Researcher: This site mixes greasy side chains with charged ones, so a binder has to cover the former without stranding the latter away from water. The target is the ribosomal protein S18 acetylase RimI from Verrucomicrobiota, and the binder is a 94-residue miniprotein.

Target: MIFREMTPADVPMTFLVRTAAKEHPFSLEDLARFGITVESCVRAMATTNKGWVCEINGIVIGFAVGIRSTGEMWVIAVLPEFEGRGIGQKLLTLTQDWLWSQGCETLWLTTSPRPTRAFHLYSKLGWRDSGRRESNGDIRMELPKPL

Starting binder: SLLEAFRALFDAFEKPEPDEDGEDADDDEDLDELIRVLERYLKTVEKNKDAFIEALRDARDDDVDDDDIKRAVDNFLKQLRARLDKFEALRDAR

This is the structural model for those sequences.
């Protein structure tokens, strides 16, 4: 099991992880309608985005991506077969550390208003509900840089 | 570009065995799960091939031909199947 920086070559496989993850309800067509494509993800990695993958024998089974220009924890997904092994926590920690190293003070993310494994993971790592809601009803959570 | 990302993924699946695997028994414990994951990935791309092509083709420069995208997806499927066959052979040799 290897945790490493995401490269552009990993991006197609991250789309398979997204669509297979239980907490990611969007199809490939849905993602394309939202402007989330392999090309847009690769282009963002050249400018504002950085990601990490968890792989076993060259197969990506989880990933996370942050956006340094805004301090957003943009996406994290782990395949159901590998949940409960601390993979999500490690991917999230790697992304948080990178965002803080980029000069972000308070990180943010949005997540489903329903209680999910992701919400409990975020809460465990110190993320708190900001009280703000996105226009689609998602909860905005925040995490200030540690002292 | 998209084709470069697919070629890089394709090349990654053709790489030789990792040199640094210390013959760890934990790798063997994950083999059945990796086979299931590859089977699901293969089925997902095959079942949704047109949607996957559309997700890859979208909103970029007109420099990339639709036939090149289709070929890249076909090569990706071929490499997923080759990897699955390799893992199944490893499982059967246990």
């Amino acid at each position: 099991m290897i945790f490493r920086e995401m490269t552009p070559a990993d991006v197609p496989m991250t789309f398979l992880v997204r669509t297979a993850a239980k907490e990611h309800p969007f199809s490939l067509e849905d993602l394309a309608r939202f402007g989330i494509t392999v090309e847009s993800c690769v282009r963002a990695m050249a400018t504002t985005n950085k990601g990490w993958v968890c792989e076993i024998n060259g197969i990506v089974i989880g990933f996370a991506v942050g956006i340094r220009s805004t301090g957003e924890m943009w996406v994290i997904a782990v395949l159901p077969e590998f949940e409960g092994r601390g993979i999500g926590q490690k991917l999230l920690t790697l992304t948080q550390d990178w965002l803080w190293s980029q000069g972000c003070e308070t990180l943010w993310l949005t997540t489903s208003p329903r209680p999910t494994r992701a919400f409990h993971l975020y809460s465990k790592l110190g993320w708190r509900d900001s009280g703000r809601r996105e226009s689609n009803g998602d909860i905005r959570m925040e995490l200030p840089k540690p002292l | 570009s998209l084709l470069e990302a697919f070629r890089a993924l394709f090349d990654a699946f053709e790489k030789p065995e990792p040199d640094e695997d210390g013959e760890d028994a934990d790798d063997d414990e994950d083999l059945d799960e990796l086979i299931r994951v590859l089977e699901r990935y293969l089925k997902t791309v095959e079942k949704n091939k047109d949607a996957f092509i559309e997700a890859l083709r979208d909103a970029r420069d007109d420099d990339v031909d639709d036939d090149d995208i289709k070929r890249a997806v076909d090569n990706f499927l071929k490499q997923l199947r080759a990897r699955l066959d390799k893992f199944e052979a490893l499982r059967d040799a246990r």

What do we know about the pair?

Modeller: The starting binder has no reliably predicted position on the target. Every structure and binding change here comes from computation, not measurement. Mutations are always in the binder, and each mutant is compared with its parent, the best design so far.

Researcher: Take R40W/V45A, in helix 2, where neither residue has defined contacts.

Modeller: It is predicted to bind more weakly. The binder still finds no settled position, so contacts cannot explain the result. We keep the starting sequence.

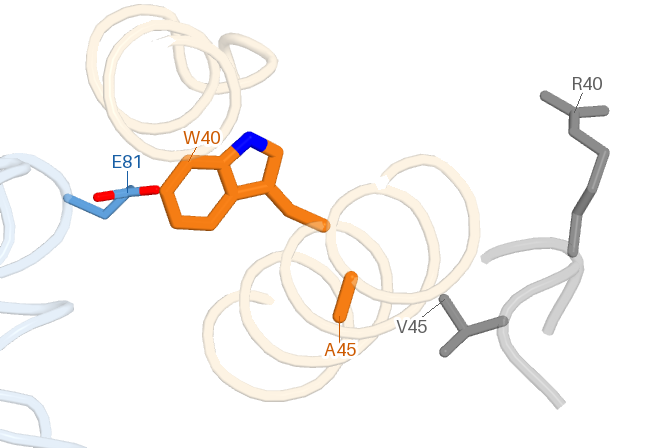
R40W/V45A near target E81, with the old binder laid onto the new pose; in close-ups, old side chains are gray, new ones orange and target residues blue. The close-ups each come from a single predicted structure, whose polar contacts are dashed; only those that persist from model to model count as bonds in the text.

Researcher: What about Y41F, in the same helix and also without known partners?

Modeller: The modelled interaction gets stronger, and this becomes the parent. The binder now docks, with F41 against target M13, L16 and L79. A nonpolar ring plausibly helps it settle on that greasy patch, though there is no earlier pose to compare.

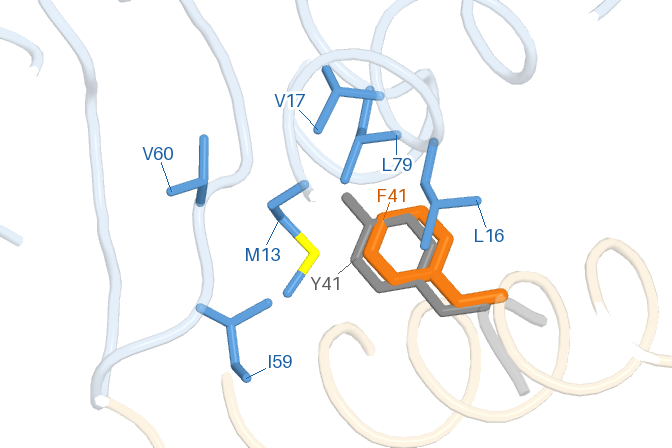
Y41F with target M13, L16 and L79.

Researcher: And F13Y/E29M/F52I? Loop residue F13 touches target M13, E29 has no stable partner, and F52 in helix 3 lies against target L16 and L28.

Modeller: The combination is computed to be unfavorable, so the parent stays. Y13 keeps target M13 and hydrogen-bonds to the target's A9 backbone, while M29 makes no lasting contact. I52 loses target L16, and binder A55 loses its backbone hydrogen bond to target V38. Poorer seating of helix 3 may be responsible, but no mutation is isolated.

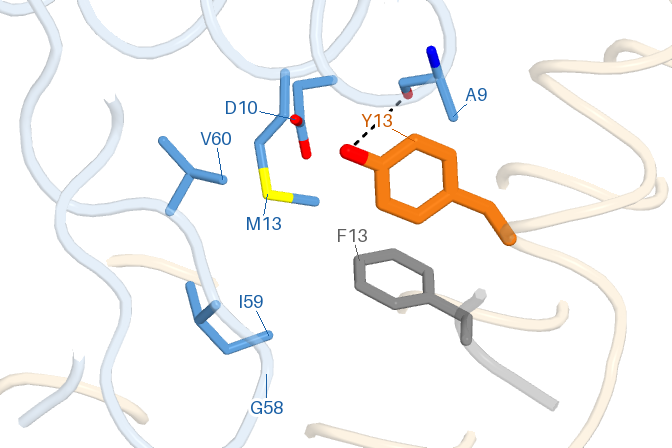
F13Y with target A9 and M13.

Researcher: Consider F52P/R60Y/L80Y. F52 covers target L16 and L28, loop residue R60 rests against the like-charged target R43, and L80 in helix 4 has no regular partner.

Modeller: Binding is predicted to be far weaker, and the mutant is dropped. No dependable pose remains. Proline removes the ring and a backbone hydrogen-bond donor, so it could disrupt helix 3, although the other mutations may contribute.

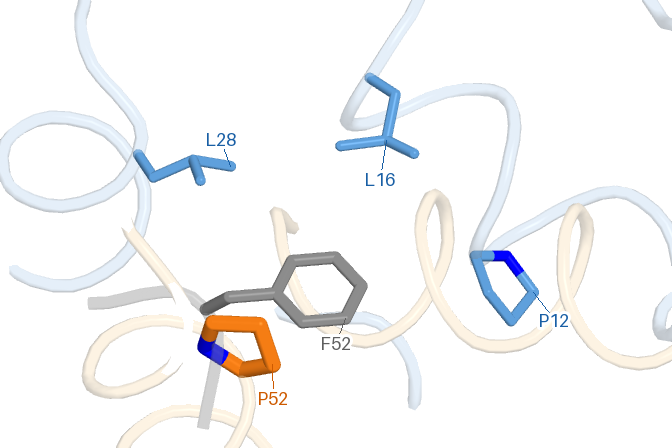
F52P with target P12, L16 and L28, the mutant laid onto the earlier design's pose.

Researcher: How does S1G/A55L fare? S1 has no persistent contact. A55, in helix 3, touches target F15 and forms that backbone hydrogen bond with target V38.

Modeller: The modelled interaction gets much stronger, giving a new parent. L55 keeps both contacts and adds target L28, L31 and A32, while G1 stays unengaged. Leucine probably fills a hydrophobic hollow that alanine leaves mostly empty, though it is not tested alone.

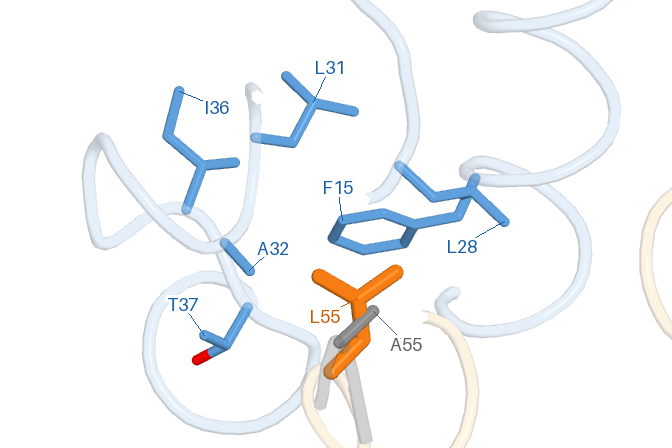
A55L with target F15, L28, L31 and A32.

Researcher: Next is L2A/F13L/F41Y. L2 in helix 1 meets target V38 and E39, F13 grazes target M13 and G58, and F41 covers target M13, L16 and L79.

Modeller: Predicted binding is about the same, so the parent stands. A2 keeps both partners and adds a backbone hydrogen bond to target E39, and L13 remains peripheral. Y41 loses target M13 but hydrogen-bonds to the target's V60 backbone. With a partner for its hydroxyl, tyrosine seems tolerable in this better-anchored binder.

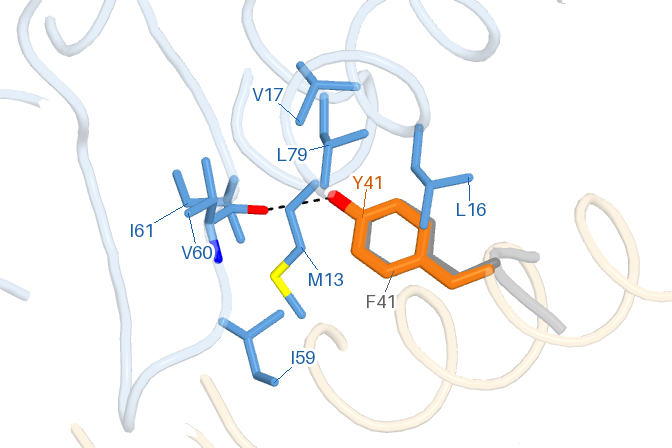
F41Y with target M13, L16, V60 and L79.

Researcher: What happens with L2K/V37W/R60Q? L2 touches target V38 and E39, and V37 in helix 2 sits against target L79 and E81. R60 now forms a salt bridge with target E39, near target R43.

Modeller: This is computed to be strongly unfavorable, and we discard it. The docking becomes uncertain again. Tryptophan may be too bulky for valine's space, lysine brings charge to a partly greasy spot, and glutamine cannot form the salt bridge. Any of these could matter.

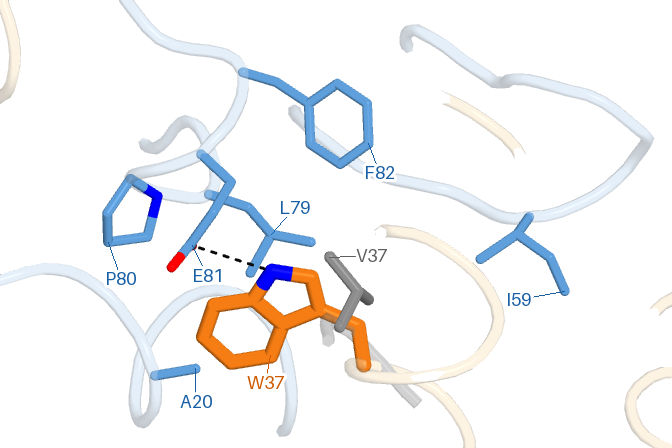
V37W with target L79, E81 and F82.

Researcher: And R57K/R83Q? R57, in a loop, has no consistent partner, while R83 in helix 4 hydrogen-bonds to the target's N57 backbone.

Modeller: The mutant is predicted to bind more weakly and is set aside. Neither new residue holds a target contact. Elsewhere, binder L2 loses target V38 and binder F6 loses target P12. Helix 1 may shift, but the contacts do not show why.

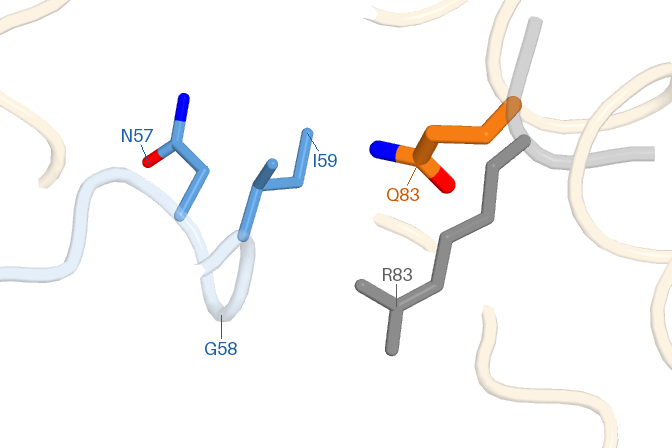
R83Q with target N57, G58 and I59.

Researcher: Take L2N/F41L/F52Y. L2 lies against target V38 and E39, F41 against target M13, L16 and L79, and F52 against target L16.

Modeller: The modelled interaction gets much weaker, so the parent remains. N2 keeps its partners and hydrogen-bonds to the target's E39 backbone, and Y52 adds target L28 and a hydrogen bond to target T19. However, L41 reaches only target L16, and binder L55 and L56 lose target L31 and V38, respectively. Together, these mutations seem to cost more in nonpolar packing than they return in hydrogen bonds.

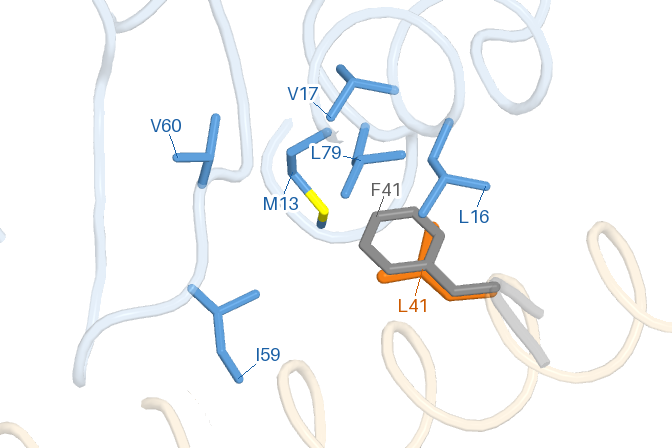
F41L with target M13, L16 and L79.

Researcher: What about A12R, at a loop position with no steady hold on the target?

Modeller: Predicted binding hardly moves, and the mutation is not kept. R12 forms a salt bridge with target D10 but also approaches target R4, so attraction and repulsion may cancel.

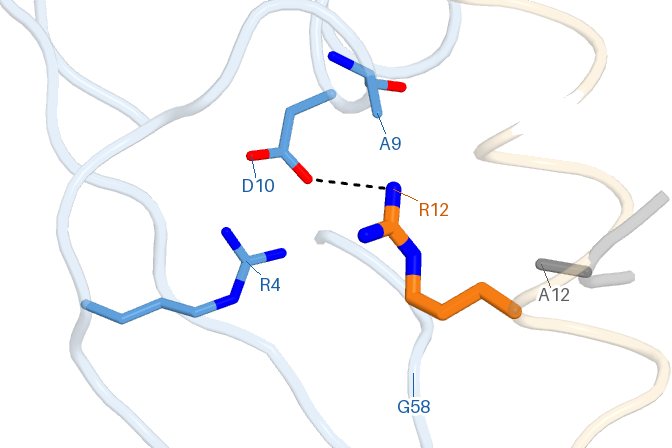
A12R with target R4 and D10.

Researcher: And E20P/E23T, two more loop residues without lasting contacts?

Modeller: The pair is computed to be neutral, leaving the parent in place. Neither replacement engages the target, which probably explains why proline is tolerated here.

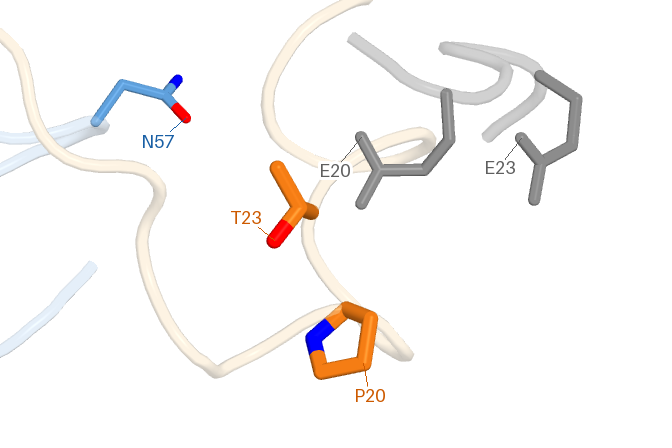
E20P/E23T near target N57, with the old binder laid onto the new pose.

Researcher: How about V45I/R83Q? V45 touches target L16, and R83 has its hydrogen bond to the target's N57 backbone.

Modeller: The modelled interaction is essentially unchanged, and so is the parent. I45 still touches only target L16, while Q83 loses the hydrogen bond. Unless isoleucine compensates, that bond matters little, which casts suspicion on R57K in the earlier pairing.

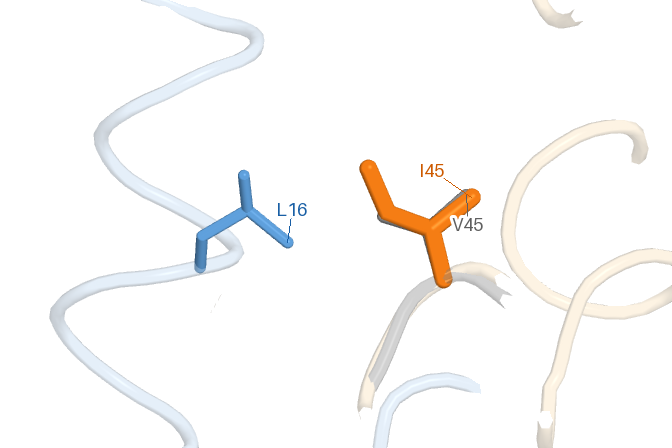
V45I with target L16.

Researcher: Consider L2F/F41M/A51T. L2 contacts target V38 and E39, F41 contacts target M13, L16 and L79, and A51 in helix 3 contacts target L28 and E29.

Modeller: This mutant is predicted to bind more tightly and becomes the parent. F2 spreads over target P8, P12 and V38, and M41 lies against target L16 and I59. T51 keeps target L28, which binder T44 now also touches. The ring's broader nonpolar coverage is a plausible reason, but the three mutations arrive together.

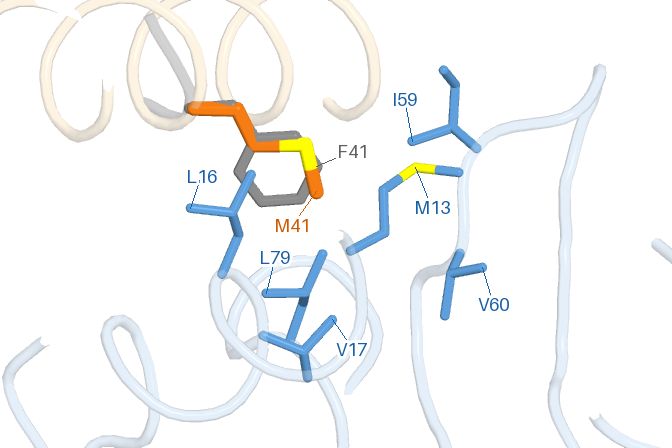
F41M with target M13, L16, I59 and L79.

Researcher: What does the reversal M41F do, given that M41 touches target L16 and I59?

Modeller: It is computed to be about neutral, so methionine stays. F41 again covers target M13, L16 and L79. Either side chain apparently serves, suggesting that the preceding gain comes from L2F, A51T or both.

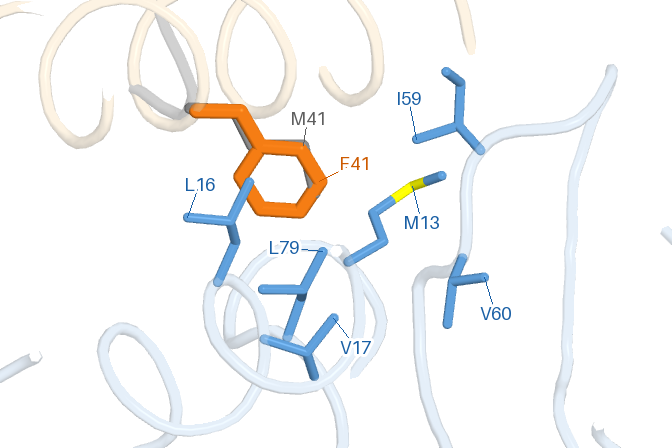
M41F with target M13, L16, I59 and L79.

Researcher: And D30E? D30, in helix 2, touches target F82 and forms a salt bridge with target R85.

Modeller: There is no real change in predicted binding, and we keep aspartate. E30 gives up both contacts and meets target I56 instead. That salt bridge appears dispensable, perhaps because water competes for the charges.

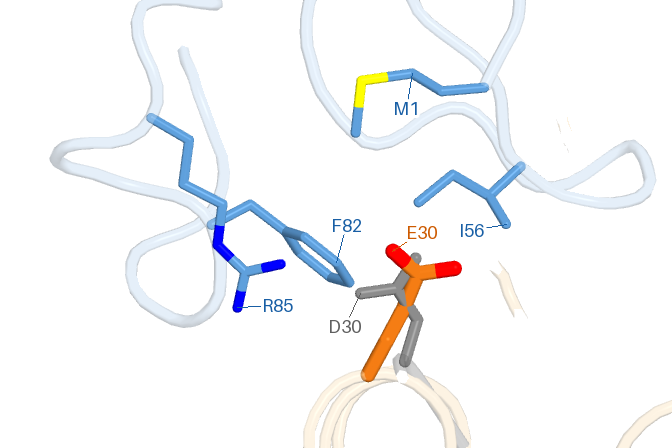
D30E with target I56, F82 and R85.

Researcher: Take F13L/V45I. F13 now rests on target N57 and G58, and V45 on target L16.

Modeller: The modelled interaction holds level, and neither mutation is carried forward. L13 keeps only target G58, and I45 finds no additional partner. Both positions seem to accept modest changes in nonpolar shape.

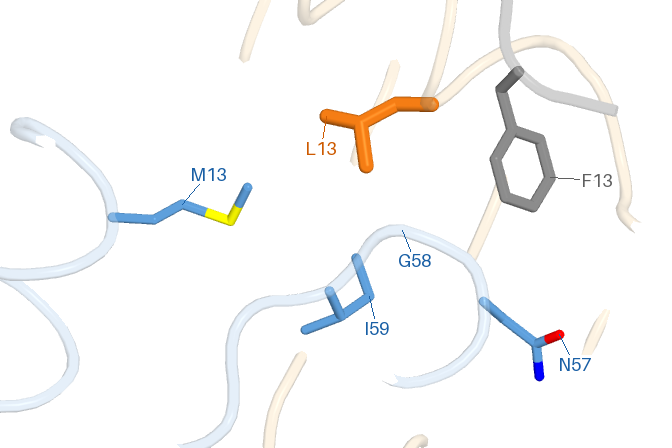
F13L with target M13, N57, G58 and I59.

Researcher: What about F13Y alone, starting from those same contacts with target N57 and G58?

Modeller: It is predicted to bind about as tightly, so F13 stays. Y13 touches just target G58. This position looks permissive, making E29M or F52I the likelier cause of the earlier loss with F13Y, although the parent differs.

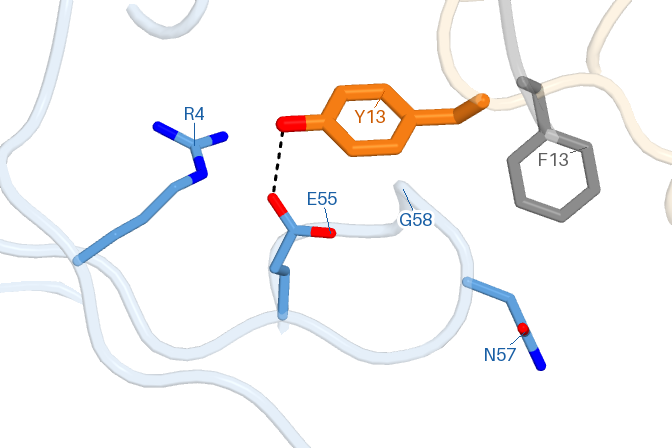
F13Y with target N57 and G58.

Researcher: And E33R? E33, in helix 2, lies against target E81 and F82 and forms a salt bridge with target R85.

Modeller: The charge reversal is computed to be neutral and is not adopted. R33 keeps both packing contacts and hydrogen-bonds to the target's E81 backbone, which may offset having a like charge beside target R85.

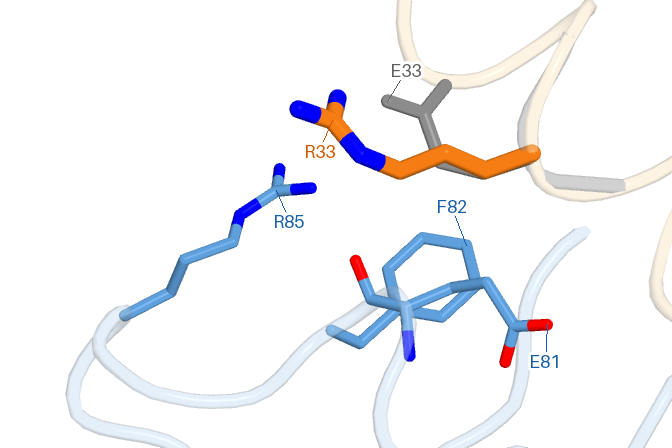
E33R with target E81, F82 and R85.

Researcher: Which design comes out best overall?

Modeller: The one carrying S1G/L2F/Y41M/A51T/A55L relative to the start. It is predicted to bind far more tightly, with a confidently modelled interface.

Final binder: GFLEAFRALFDAFEKPEPDEDGEDADDDEDLDELIRVLERMLKTVEKNKDTFIELLRDARDDDVDDDDIKRAVDNFLKQLRARLDKFEALRDAR

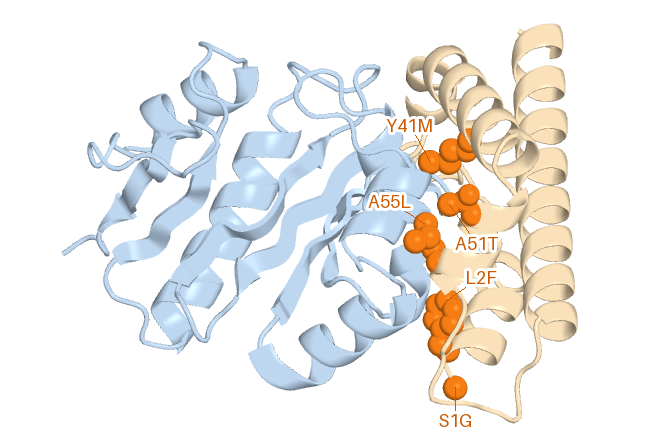
The final complex, with the target pale blue, the binder pale orange and side chains that differ from the start as orange spheres.

Researcher: So what does this target want from a binder?

Modeller: The predictions favor broad nonpolar coverage. Binder position 55 suits leucine, reaching target F15, L28, L31 and A32 while its backbone bonds to target V38. Position 41 suits phenylalanine or methionine, spanning target L16 and neighboring greasy residues. Phenylalanines at binder positions 2 and 52 extend the coverage over target P8, P12, V38, L16 and L28. Threonine suits position 51, though its share of the gain is unresolved.

Charge tuning offers little in these models. Either binder salt bridge to target R85 can go, and adding one to target D10 brings no gain. Binder positions 13, 20 and 23 are tolerant, as is isoleucine at 45.

The warnings all come from combined mutations, so they are tentative. The predictions argue against replacing binder F52, especially with proline, and against leucine at 41, tryptophan at 37, lysine or asparagine at 2, and removing binder R60 from beside target E39. Above all, they favor keeping the hydrophobic packing intact over trading it for hydrogen bonds.